# Shaping a minibinder against a PRC-barrel protein

The target, a PRC-barrel domain-containing protein from Gloeobacterales (possibly one domain of it): MLPAIDPLSFPDAAFVGDVLVVDVRGRHLGDVEGVQIKPARGVRAMLGDPLGRRNKPVESGPDRLTLTVAIDFDAYPGDRRLWVQSPAGDSNQLLLTVML

The starting design, an 89-residue minibinder: SKKIEAILEVIDVHLDILAQYPTGPPVNVTLTPLQSRIDVDELADYAENFDVEWVRSKIERMSPEIRQRFRARLEHYRALLRERLAAEQ

Predicted structure:
């Protein structure tokens, strides 16, 4: 089953220099194995909380997933698309706007 | 430098647009200083090429709480860049 993320569970804006640890909601998220963000210049998207920014357990399950988005302080402001990947395929794409 | 001055001008444009929209009541936010220095080359390029209407449309879609955070962050960036400009004199 293809993963799907509820867009309302994902922030639609972030700022240069932010590190966001986000708990998204959706369907078929239990076997997600990757995350992509494009354009990737100045931003990184990661599963879980590998940077250790949150003082609580990461979420992973069929309807919940923790993601980290790190935005360099010199990231070029603009729109990004983010999605997750499972063995079944790619999720819907989410809009992330990087503001100054 | 001219690059920092250009970035400061663009920050002021963003703040002027923000002033046209409700920002809501003050909130308790902790503003964490940026850990790395600002790379002025990328931001100066943005300052030369940014789309005011894109910025306005994004600000229009923000909640008043998010606009308040955006304003506070921009004021912080402005202060840091003013310090860097003064140190270059």
């Amino acid at each position: 089953m293809l993963p799907a993320i509820d867009p309302l569970s994902f922030p639609d804006a972030a700022f240069v220099g932010d590190v966001l640890v986000v708990d998204v909601r959706g369907r078929h998220l239990g076997d997600v194995e990757g995350v992509q963000i494009k354009p990737a210049r100045g931003v990184r998207a990661m599963l879980g909380d590998p940077l250790g920014r949150r003082n609580k357990p990461v979420e992973s399950g069929p309807d919940r997933l923790t993601l980290t988005v790190a935005i360099d302080f010199d990231a070029y402001p603009g729109d990004r698309r983010l999605w997750v990947q499972s063995p079944a395929g790619d999720s819907n794409q989410l809009l992330l706007t990087v503001m100054l | 430098s001219k690059k920092i001055e250009a970035i400061l001008e663009v920050i002021d444009v963003h703040l002027d647009i923000l002033a046209q929209y409700p920002t809501g009541p003050p909130v308790n936010v902790t503003l964490t200083p940026l850990q790395s220095r600002i790379d002025v080359d990328e931001l100066a390029d943005y300052a030369e090429n940014f789309d005011v209407e894109w910025v306005r449309s994004k600000i229009e879609r923000m909640s008043p709480e998010i606009r308040q955070r955006f304003r506070a962050r921009l004021e912080h960036y402005r202060a840091l860049l003013r310090e860097r400009l003064a140190a270059e004199q």

The site combines target strand residues G17, D18, G78, D79, L95 and T97 to M99 with loop residues around D12 to V16, F73 to P77, and L100. All structures and outcomes here come from computational predictions assessed at the interface, not from measurements. Each variant is made from, and compared with, the working design, meaning the one most favored up to that point.

## The strand face and the F73–P77 loop

Q: In binder helix 3, W54 lies against the target's G78, D79, T97 and M99 and hydrogen-bonds to D79. What does W to T at position 54 do?

A: The variant is far less likely to bind, by the model, which cannot place it reliably. Threonine is probably too small to cover this patch or reach the target's D79. W54 stays.

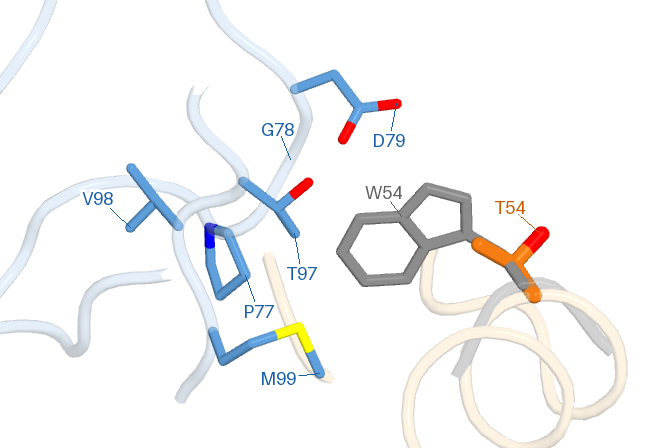
W to T at position 54, overlaid on the earlier pose near target G78, D79, T97 and M99, with the old side chain gray, the new one orange and target residues blue. The close-ups each come from a single predicted structure, whose polar contacts are dashed; some don't hold up in repeat predictions, and the text doesn't count them.

Q: E42, in binder helix 2, forms a salt bridge with the target's R41. What follows from E to R at position 42?

A: Predicted binding is essentially unchanged. Arginine pairs with the target's D74 and hydrogen-bonds to its backbone, while binder D45 loses hold of target Y76. Gains and losses seem to cancel, and the change is not kept.

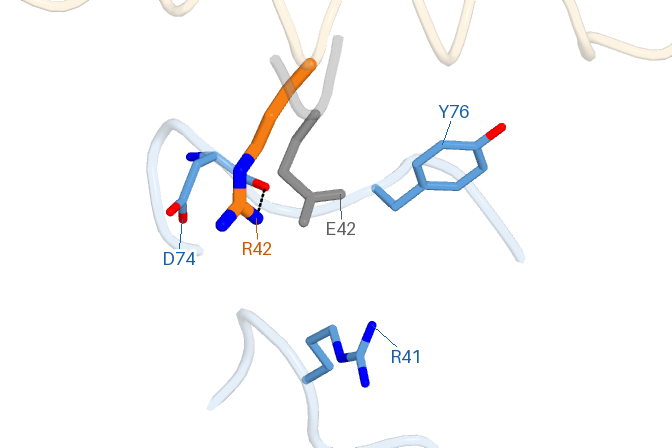
E to R at position 42, with target R41, D74 and Y76.

Q: L43, also in helix 2, touches the target's L100. How does L to F at position 43 fare?

A: The modelled interface is about as good as before. The ring reaches target V16 as well as L100, but binder Y77 leaves V16 and binder R73 loses its salt bridge to target D18. The extra bulk apparently just redistributes contacts, so L43 remains.

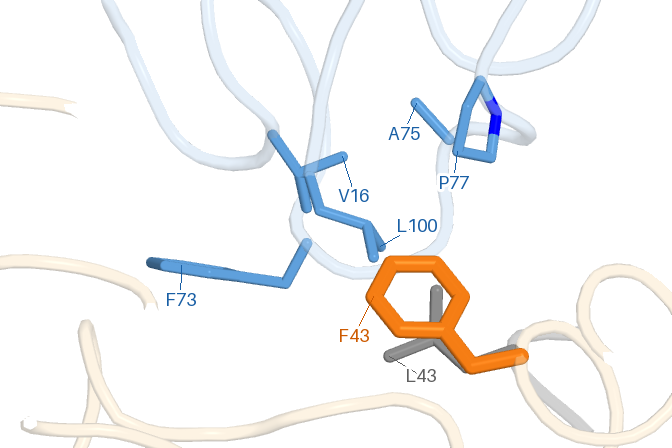
L to F at position 43, with target V16, F73 and L100.

Q: Y46, in helix 2, rests on the target's Y76, P77 and L100. What about Y to F at position 46?

A: The predicted effect is negative. Phenylalanine keeps target Y76 and P77 but loses L100. The hydroxyl may help fill or orient this contact, though it has no identified hydrogen bond to the target. Tyrosine stays.

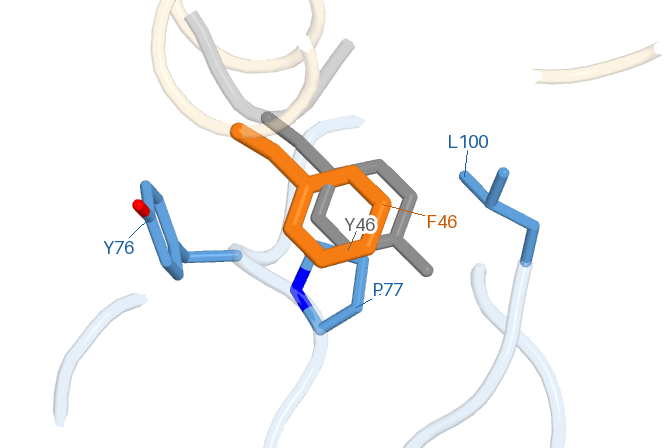
Y to F at position 46, with target Y76, P77 and L100.

Q: Binder loop residue I38 sits against the target's F73. What happens with I to K at position 38?

A: Predicted binding is greatly reduced. Lysine leaves target F73 for a salt bridge with D74. An exposed charge pair may be poor payment for a hydrophobic contact, although other contacts shift too. The change is dropped.

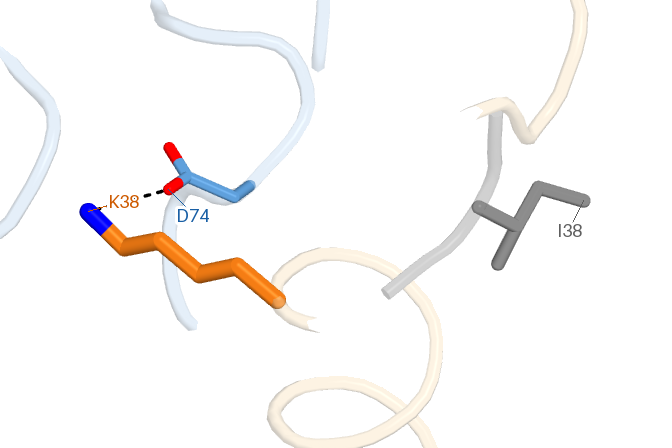
I to K at position 38 beside target D74, with the old binder overlaid on the new pose.

## Helix 2 and its neighbors

Q: Binder loop residue S36 has no lasting target contact, L43 meets target L100, and Y46 meets target Y76, P77 and L100. What comes of S to G at position 36, L to Q at 43 and Y to M at 46?

A: The modelled interface deteriorates sharply, with no dependable placement. Losing both a nonpolar side chain and an aromatic ring near target L100 could explain it, but the changes cannot be separated. None is kept.

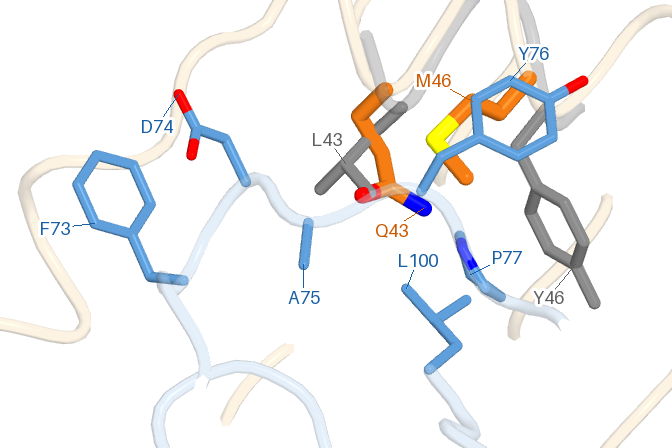
Y to M at position 46 and L to Q at 43, overlaid on the earlier pose near target Y76, P77 and L100.

Q: Binder L43 and L74, the latter in helix 4, both touch the target's L100. What is the effect of L to Y at position 43 with L to R at 74?

A: The pair is predicted to impair binding severely, and the model finds no convincing arrangement. Since phenylalanine is tolerated at 43, bulk there seems a weaker explanation than the added hydroxyl or a charge beside the target's leucine. Both leucines remain.

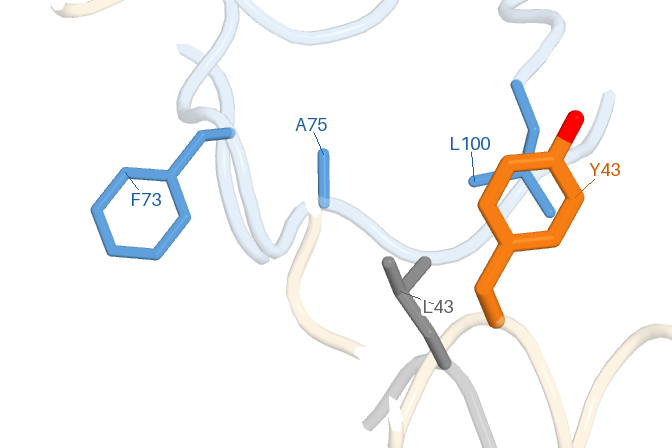
L to Y at position 43, with target F73, A75 and L100.

Q: Binder loop residue R37 grazes target F73, Y46 lies on target Y76, P77 and L100, and F70 in helix 4 contacts target F15 and M99. What about R to M at position 37, Y to F at 46 and F to I at 70?

A: The predicted effect is strongly negative, and the binder's position becomes uncertain. The change at 46 is already unfavorable alone. Branched isoleucine at 70 may add to the cost, but its share is unknown. All are discarded.

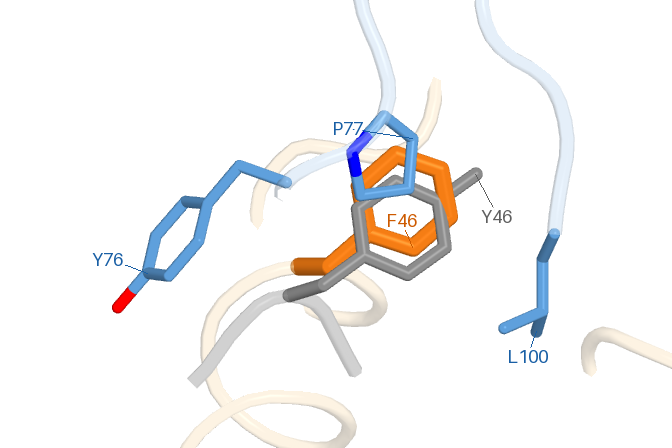
Y to F at position 46, with target Y76, P77 and L100.

Q: Binder E42 pairs with target R41, and W54 spans target G78, D79, T97 and M99. How do E to N at position 42 and W to F at 54 perform together?

A: By the model, binding becomes much less likely. Asparagine hydrogen-bonds to the backbone of target D74. Phenylalanine still touches target D79 and T97, but loses G78, M99 and the hydrogen bond. The smaller ring is a plausible cause, though it is not tested alone. Neither change is kept.

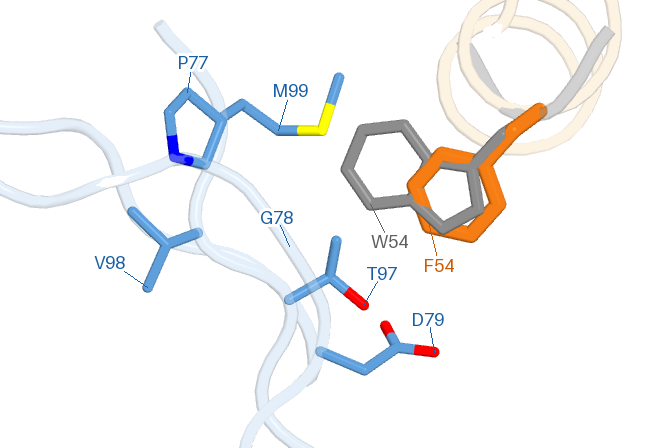
W to F at position 54, with target G78, D79, T97 and M99.

Q: Binder loop residue D39 touches target F73 and D74, with its negative charge close to that of D74. What does D to A at position 39 do?

A: Predicted binding is improved. Alanine still touches target D74, probably benefiting from the removal of repulsion, although binder E42 now lies near that same acid. This variant becomes the working design.

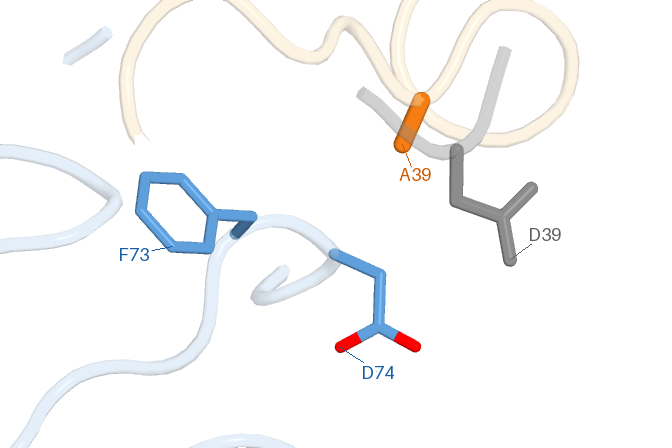
D to A at position 39, with target F73 and D74.

## Around target D79, M99 and P77

Q: K58, in binder helix 3, forms a salt bridge with target D79, hydrogen-bonds to T97 and lies along T97 and M99. What follows from K to Q at position 58?

A: The modelled interface deteriorates greatly. Glutamine preserves the contacts with target T97 and M99, including the hydrogen bond, but loses the salt bridge. That points to the positive charge as the important feature. K58 stays.

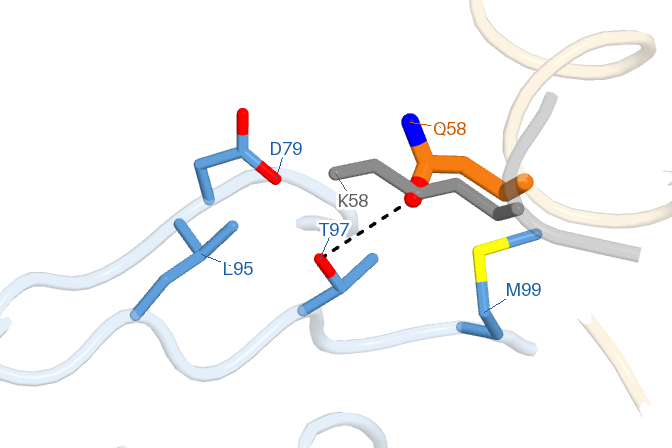
K to Q at position 58, with target D79, T97 and M99.

Q: In the working design, binder Y46 rests on target Y76 and P77. What happens with Y to L at position 46?

A: The change is predicted to impair binding heavily, leaving no trustworthy placement. Leucine costs more than phenylalanine did earlier, suggesting that a flat ring suits the target's tyrosine and proline better than a branched chain does. Y46 stays.

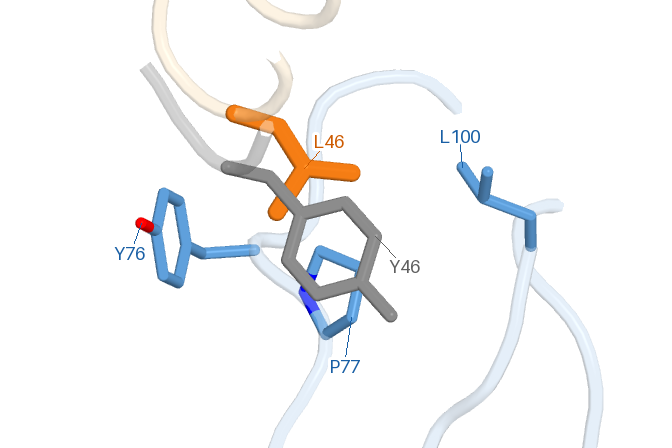
Y to L at position 46, with target Y76, P77 and L100.

Q: Binder K58 engages target D79, T97 and M99, while R73 in helix 4 touches target F15 and hydrogen-bonds to the V16 backbone. What about K to M at position 58 with R to A at 73?

A: Predicted binding falls a long way, and no reliable complex emerges. Methionine resembles lysine in length but lacks its charge, and alanine cannot donate a side-chain hydrogen bond. Either loss could contribute, and both changes are dropped.

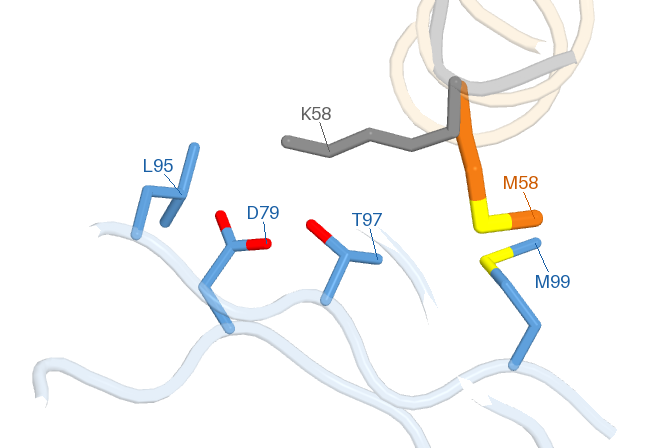
K to M at position 58, overlaid on the earlier pose near target D79, T97 and M99.

Q: In the binder's loops, L34 brushes target F73 and M62 touches target M99, while I66 in helix 4 meets target F15. What comes of L to Q at position 34, M to S at 62 and I to T at 66?

A: The predicted effect is large and negative. Q34 and S62 make no lasting target contact, T66 only skims target A13, and binder K58 loses target M99. Nonpolar contact seems to be removed with little in return, though no single change can be blamed. None is kept.

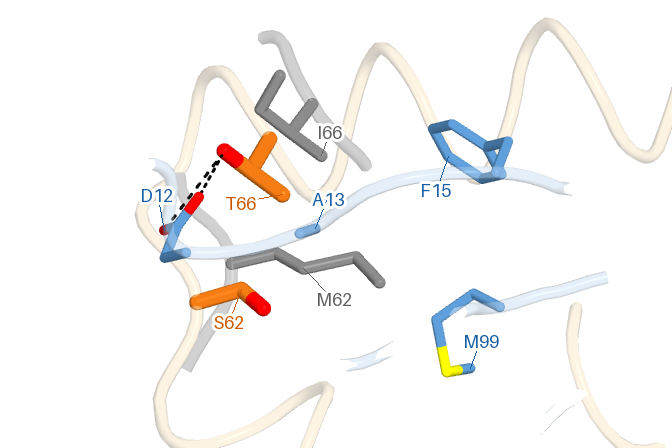
I to T at position 66 and M to S at 62, with target A13, F15 and M99.

Q: D45, in binder helix 2, touches and hydrogen-bonds to target Y76, and K58 engages target D79, T97 and M99. How do D to I at position 45 and K to L at 58 fare?

A: This variant is much less likely to bind, by the model, and its placement is unresolved. Losing the charge at 58 may be explanation enough, so little is learned about position 45. The working design stands.

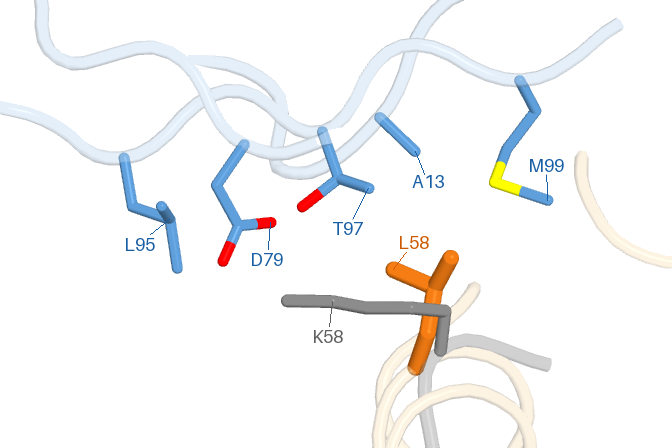
K to L at position 58, with target D79, T97 and M99.

Q: Binder loop residue Q35 touches target F73, and K58 pairs with target D79. What is the effect of Q to S at position 35 with K to Q at 58?

A: Predicted binding is steeply reduced. Serine loses its target contact. Glutamine again holds target T97 and M99 without a salt bridge, and binder W54 also loses its hydrogen bond to D79. The change at 58 probably dominates, given its effect alone. Neither is kept.

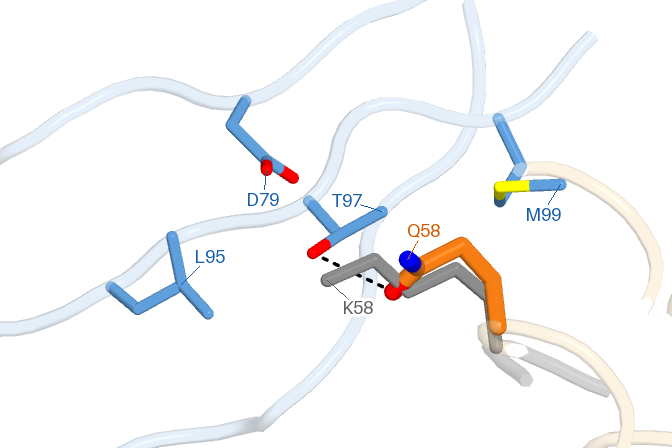
K to Q at position 58, with target D79, T97 and M99.

## Helix 4 and the D12–V16 loop

Q: Binder loop residue V29 makes no lasting target contact, while F70 now touches target F15, M99 and L100. What do V to R at position 29 and F to M at 70 do?

A: The modelled interface improves. R29 also stays clear of the target, and M70 retains only target F15, so the contacts do not explain the gain. Methionine's flexibility may help, but neither change is isolated. Both enter the working design.

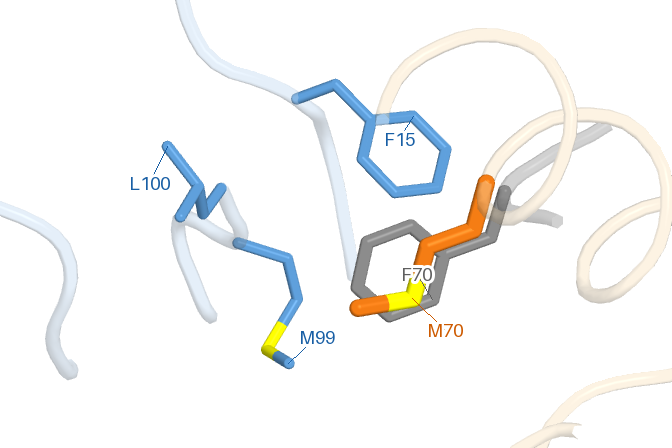
F to M at position 70, with target F15, M99 and L100.

Q: H14, in binder helix 1, has no lasting target contact, E42 lies against the like-charged target D74, and I66 touches target F15. What follows from H to E at position 14, E to V at 42 and I to N at 66?

A: Together they are predicted to improve binding. E14 grazes target L100, V42 lies against target D74 and Y76, and N66 hydrogen-bonds to target D12. Binder M62 gains target A13, the backbone of binder S63 bonds to target D12, and binder Y77 meets target L100. Reduced repulsion and new hydrogen bonds are both plausible reasons, but the credit cannot be divided. All three changes are carried forward.

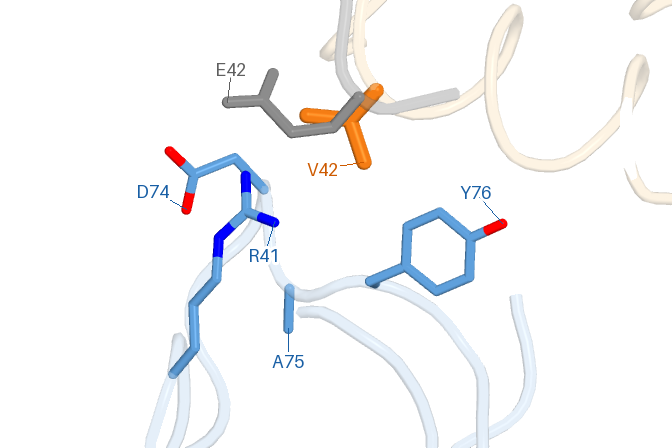
E to V at position 42, with target R41, D74 and Y76.

## The whole interface

That variant is the best overall, with a confidently modelled interface and predicted binding far better than the start's. It carries E14, R29, A39, V42, N66 and M70.

Its sequence: SKKIEAILEVIDVELDILAQYPTGPPVNRTLTPLQSRIAVDVLADYAENFDVEWVRSKIERMSPENRQRMRARLEHYRALLRERLAAEQ

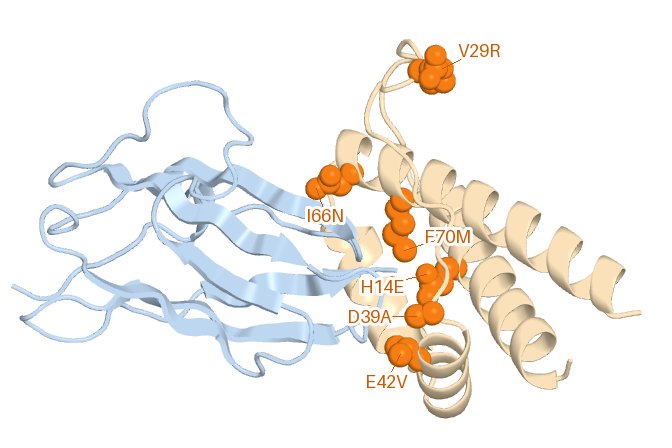
The final complex, with the target pale blue, the binder pale orange and side chains that differ from the start as orange spheres.

On the target's strand face, the predictions favor tryptophan at binder position 54 and lysine at 58, which together engage target D79, T97 and M99. Against target Y76 and P77 they favor an aromatic ring at 46, preferably tyrosine. They also favor isoleucine over lysine at 38, near target F73.

Beside target D74, the favored design has small uncharged side chains at 39 and 42, with the evidence clearest for alanine at 39. It keeps leucines at 43 and 74 against target L100, methionines at 62 and 70 near target M99 and F15, R73 at the target's V16 backbone, and N66 toward target D12. Most of these are tested only in combination, so they are less certain.

The predictions argue against shrinking W54, neutralizing K58, removing the ring at 46, placing an acid at 39 beside target D74, and giving up nonpolar contacts merely to add a salt bridge.